# Nanobody mutations at the surface of NUP35

The target is the RRM domain of human nucleoporin NUP35.

Target sequence: HLDDSWVTVFGFPQASASYILLQFAQYGNILKHVMSNTGNWMHIRYQSKLQARKALSKDGRIFGESIMIGVKPCIDKSVME

Starting nanobody, numbered sequentially rather than by an antibody scheme: EVQLVESGGGLVKPGGSLRLSCAASGFTVRTNSMAWFRQAPGKEREFVSAIFKDGSLHYARSVKGRFTISRDNAKNSLYLQMNSLRAEDTAVYYCAAVLIRSNSGTTMIYLYWGQGTLVTVSS

Every structure and every change in binding below is computed, not measured.

## Round 1: M108S

We need a binder at least as good as the starting design, our first reference. Does M108S clear that bar?

Result: Yes, it is predicted to surpass it slightly, and becomes the reference. In CDR3, Met108 rests against the target's Leu31. Serine keeps that contact and adds a hydrogen bond to the Leu31 backbone, which may explain the gain.

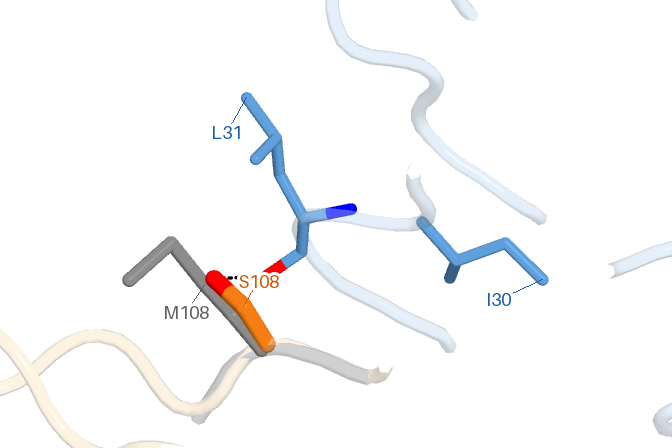
M108S beside target Ile30 and Leu31, with the old side chain gray, the new one orange and target residues blue. Dashes in these pictures mark polar contacts in a single prediction; the description keeps to bonds found in a majority of the models.

## Round 2: A35M+A50E+I109K

Does this combination make the nanobody stick better?

Result: No, predicted binding is far worse. In the reference, Ala35 (CDR1) and Ala50 (CDR2) graze target Leu22, while Ile109 (CDR3) lies against target Leu21, Ile30 and His33. The variant cannot be placed reliably. Bulk and charge plausibly suit this greasy patch poorly, but we cannot single out one mutation.

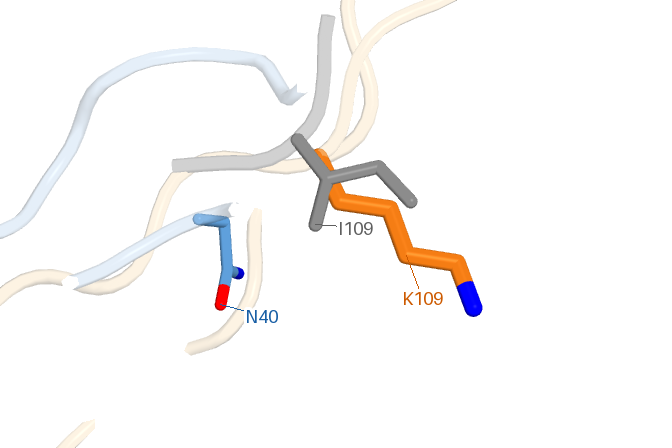
I109K with target Asn40, the old binder overlaid on the new pose.

## Round 3: F52S+S108Y+I109V

Would you expect this variant to bind less well than the reference?

Result: No, comparable binding is expected, and the reference stays. In CDR2, Phe52 touches target Ser18, Tyr19 and Leu22; serine instead hydrogen-bonds to Ser18. The binder's Tyr108 and Val109 keep their predecessors' partners, though the hydrogen bond at 108 disappears. The pose shifts, and gains and losses elsewhere may cancel.

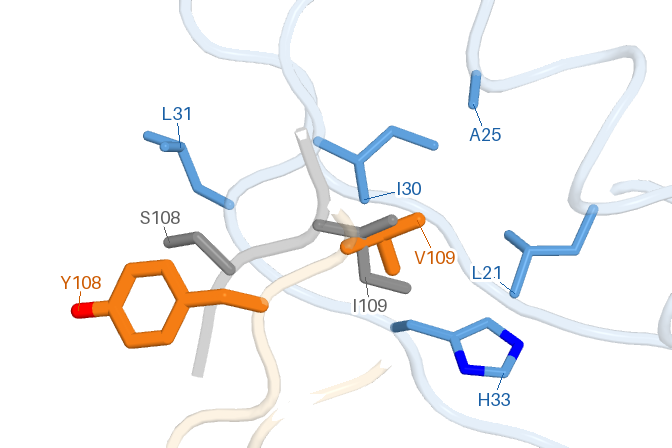
I109V and S108Y with target Leu21, Ala25, Ile30, Leu31 and His33.

## Round 4: I109A

Does I109A at least match the reference?

Result: No, it is predicted to fall short. The binder's Ile109 combines a backbone hydrogen bond to target Ile30 with packing against Leu21, Ile30 and His33. Alanine yields no dependable pose, suggesting that the larger side chain helps seat CDR3 in this design.

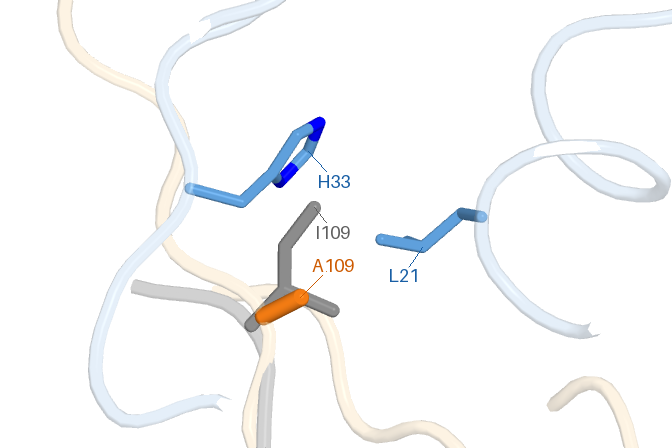
I109A with target Leu21 and His33, the old binder overlaid on the new pose.

## Round 5: Y110R

Does Y110R, also in CDR3, tighten binding?

Result: Yes, predicted binding improves, and this becomes the reference. Tyrosine and arginine both lean on target Asn29, so the contacts do not explain the gain. A flexible, charged side chain may simply suit this polar loop residue better.

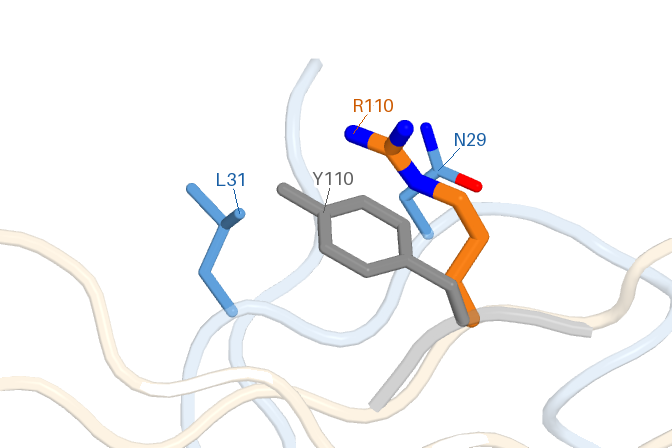
Y110R with target Asn29 and Leu31.

## Round 6: A50I

Should we anticipate weaker binding from A50I?

Result: Yes, weaker binding is predicted. Despite its size, isoleucine at this CDR2 position only brushes target Leu22, as alanine does. CDR3 gains contacts, but the binder's Phe47 loses target Leu22, and its Phe52 loses target Ser18 and Tyr19. The branched side chain may disturb how its neighbors meet the helix.

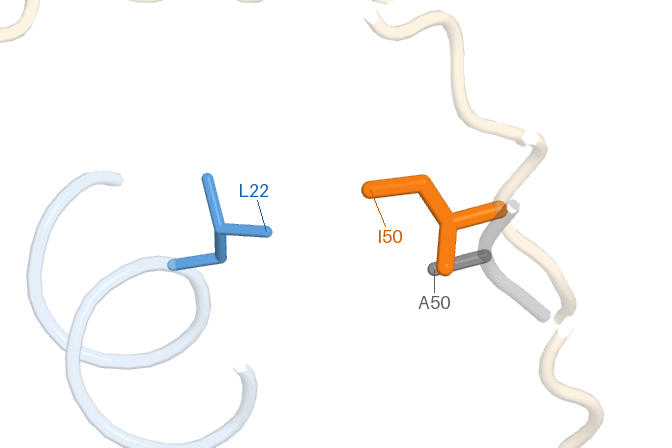
A50I with target Leu22.

## Round 7: I109A

With Arg110 now in the binder, does I109A hold its own against the reference?

Result: Probably not; the prediction leans toward weaker binding, so isoleucine stays. Alanine keeps the contacts with target Leu21 and Ile30, including the backbone hydrogen bond, but binder Arg110 leaves target Asn29. That loss, or alanine's smaller nonpolar surface, could be the cost.

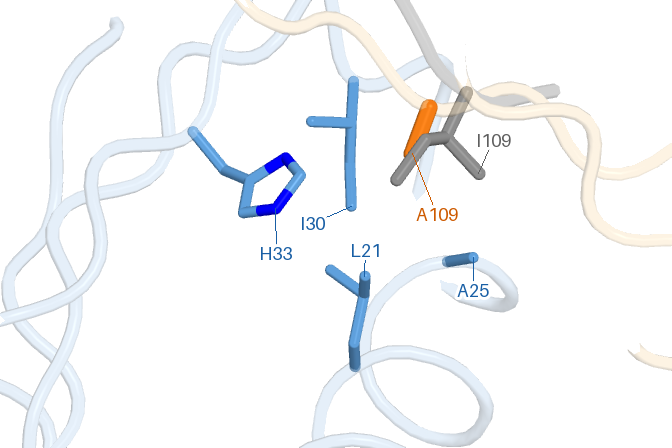
I109A with target Leu21, Ala25, Ile30 and His33.

## Round 8: V98L

What is your view: does V98L strengthen the grip?

Result: Yes, modelled binding improves, giving a new reference. Val98 in CDR3 scarcely reaches target Leu22, whereas leucine settles against it. An extra carbon probably closes a gap between these nonpolar side chains.

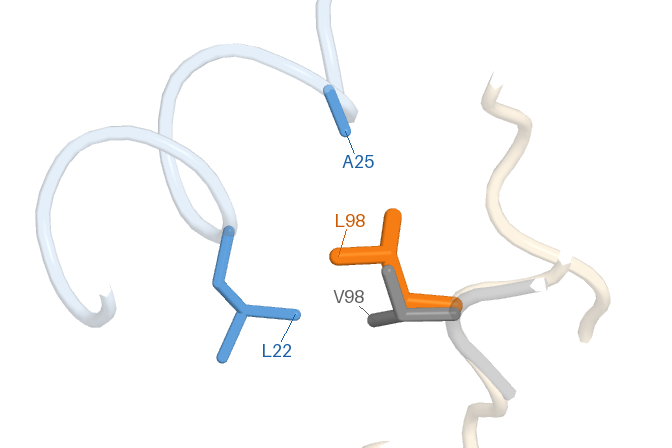
V98L with target Leu22 and Ala25.

## Round 9: F52L+I100L+I109A

Would you anticipate a loss of binding from these mutations together?

Result: No, better binding is predicted, and all three carry forward. The binder's Leu52 retains target Ser18 and Tyr19 but gives up Leu22. In CDR3, Leu100 grazes target Leu21, where isoleucine had no steady partner. Binder Ala109 keeps the backbone bond to target Ile30 and adds packing there. Framework Glu44 gains salt bridges to target Lys54 and Lys58.

In the outgoing reference, Ile109 makes only its backbone bond, which may be why alanine is now tolerated. No single mutation can take the credit.

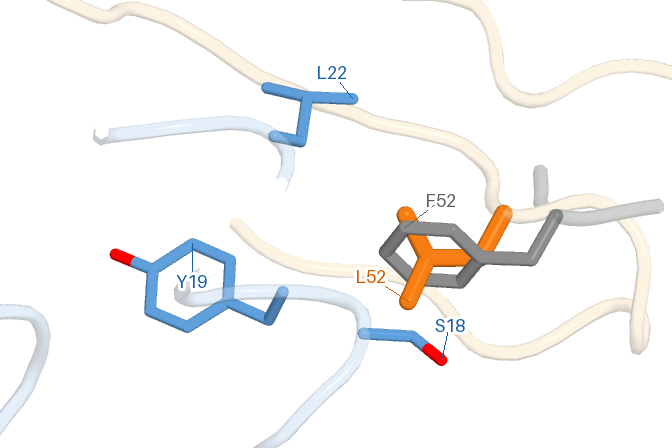
F52L with target Ser18, Tyr19 and Leu22.

## Round 10: H58V

Is H58V at least as good as the reference?

Result: Yes, it is predicted to match it, and the reference stays. Histidine and valine at this CDR2 position both touch target Tyr19, so a ring seems unnecessary. Binder Glu44 loses target Lys54 and binder Leu52 loses target Ser18, at little apparent cost.

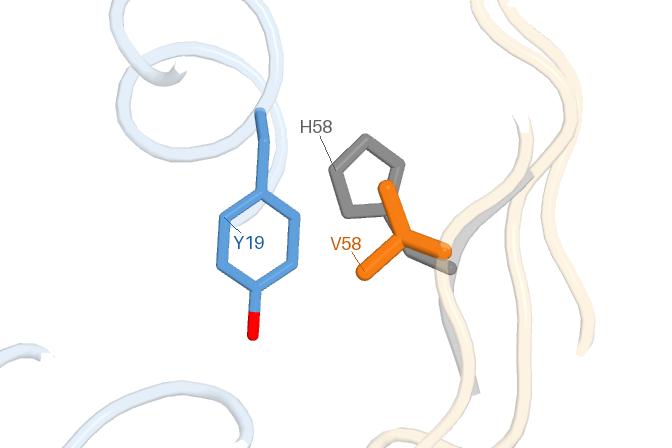
H58V with target Tyr19.

## Round 11: T107Q

Does T107Q help the binder hold on?

Result: No, predicted binding stays roughly where it was, and threonine remains. Glutamine at this CDR3 position loses threonine's packing against target His33 but preserves the backbone hydrogen bonds to it. The main chain probably matters more here than the side chain.

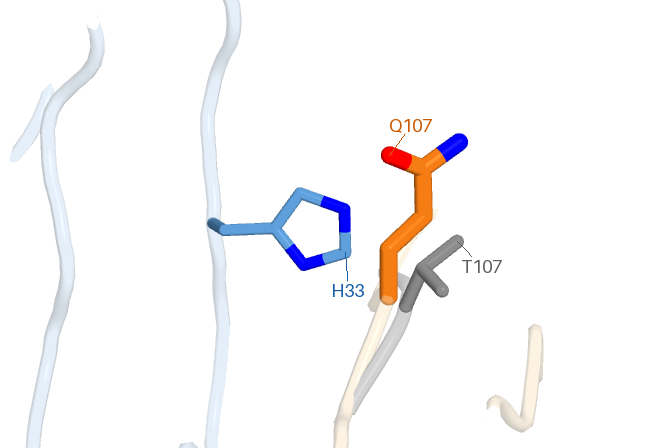
T107Q with target His33.

## Round 12: L98F+T106Q+A109L

Should these larger CDR3 side chains weaken binding?

Result: No, comparable binding is predicted, and the reference stands. Binder Phe98 reaches beyond target Leu22 to Leu21 and Ala25. Binder Gln106 trades target Lys32 for Leu31 and a hydrogen bond to Gln47, while binder Leu109 keeps only its backbone bond to target Ile30. Meanwhile, the binder's Ala35 and Phe37 lose target Leu22, perhaps offsetting the gains.

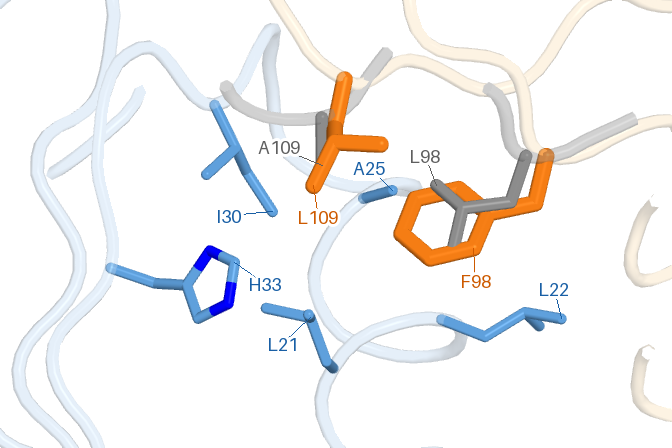
A109L and L98F with target Leu21, Leu22, Ala25, Ile30 and His33.

## Round 13: H58F

Does H58F meet the standard set by the reference?

Result: Yes, it is level in predicted binding, though it is not adopted. Phenylalanine keeps histidine's contact with target Tyr19 and adds Ser16. However, CDR3 loses its contact with target Lys32 and a backbone bond to His33, which may cancel any benefit.

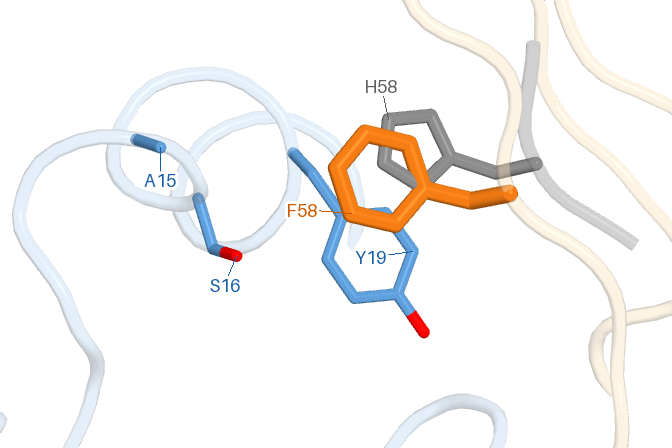
H58F with target Ala15, Ser16 and Tyr19.

## Round 14: H58M

Does H58M make the nanobody stick better?

Result: No, computed binding is slightly worse. Methionine still meets target Tyr19, while binder Leu52 loses target Ser18. Valine at 58 brings that loss too without a penalty, so the contacts leave this dip unexplained.

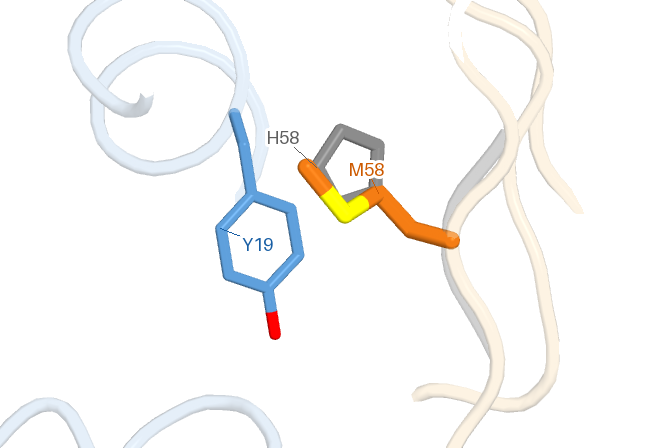
H58M with target Tyr19.

## Round 15: A35F

Would you expect A35F to bind less well than the reference?

Result: Yes, far weaker binding is expected. In CDR1, Ala35 sits against target Leu22; with phenylalanine, no trustworthy pose emerges. There is probably no room for a ring, a reading consistent with the earlier combination containing A35M.

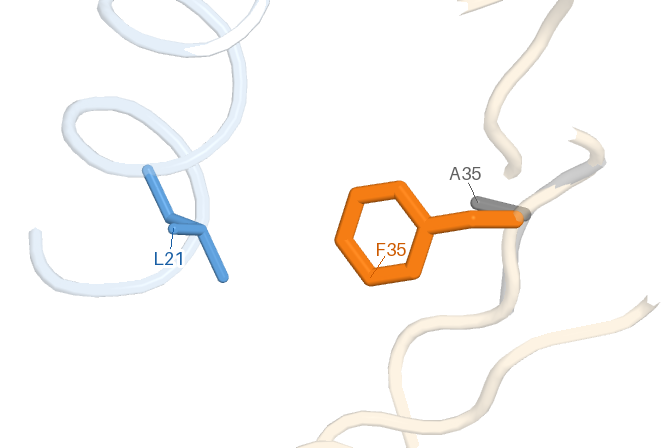
A35F with target Leu21, the old binder overlaid on the new pose.

## What does NUP35 want from a binder?

The best design is the round 9 variant, M108S+Y110R+V98L+F52L+I100L+I109A. It is predicted to bind far better than the start, with a confidently modelled interface.

Final sequence: EVQLVESGGGLVKPGGSLRLSCAASGFTVRTNSMAWFRQAPGKEREFVSAILKDGSLHYARSVKGRFTISRDNAKNSLYLQMNSLRAEDTAVYYCAALLLRSNSGTTSARLYWGQGTLVTVSS

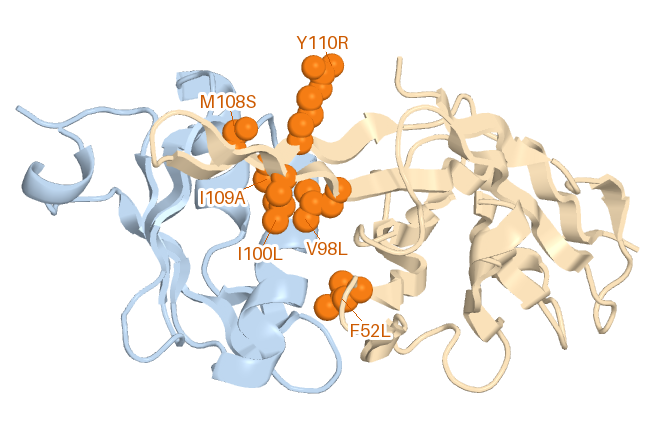
The final complex, with the target pale blue, the binder pale orange and side chains that differ from the start as orange spheres.

The predictions favor a largely nonpolar surface against the target's helix. The binder's Ala35, Phe37 and Leu98 surround target Leu22, with a small residue preferred at 35 and more reach than valine at 98. Binder Phe47, Leu52 and His58 cover target Tyr19, and binder Leu111 and Trp113 meet target Gln26.

Along the target's strand, they favor backbone pairing from binder positions 107 and 109 to target His33 and Ile30, with a small polar serine at 108 and arginine at 110. The binder's acidic Glu44 complements target Lys54 and Lys58.

They argue against bulk at binder positions 35 and 50, and possibly against charge near the nonpolar patch. Shrinking 109 calls for care: alanine fares well only in a design that also carries leucines at 52, 98 and 100.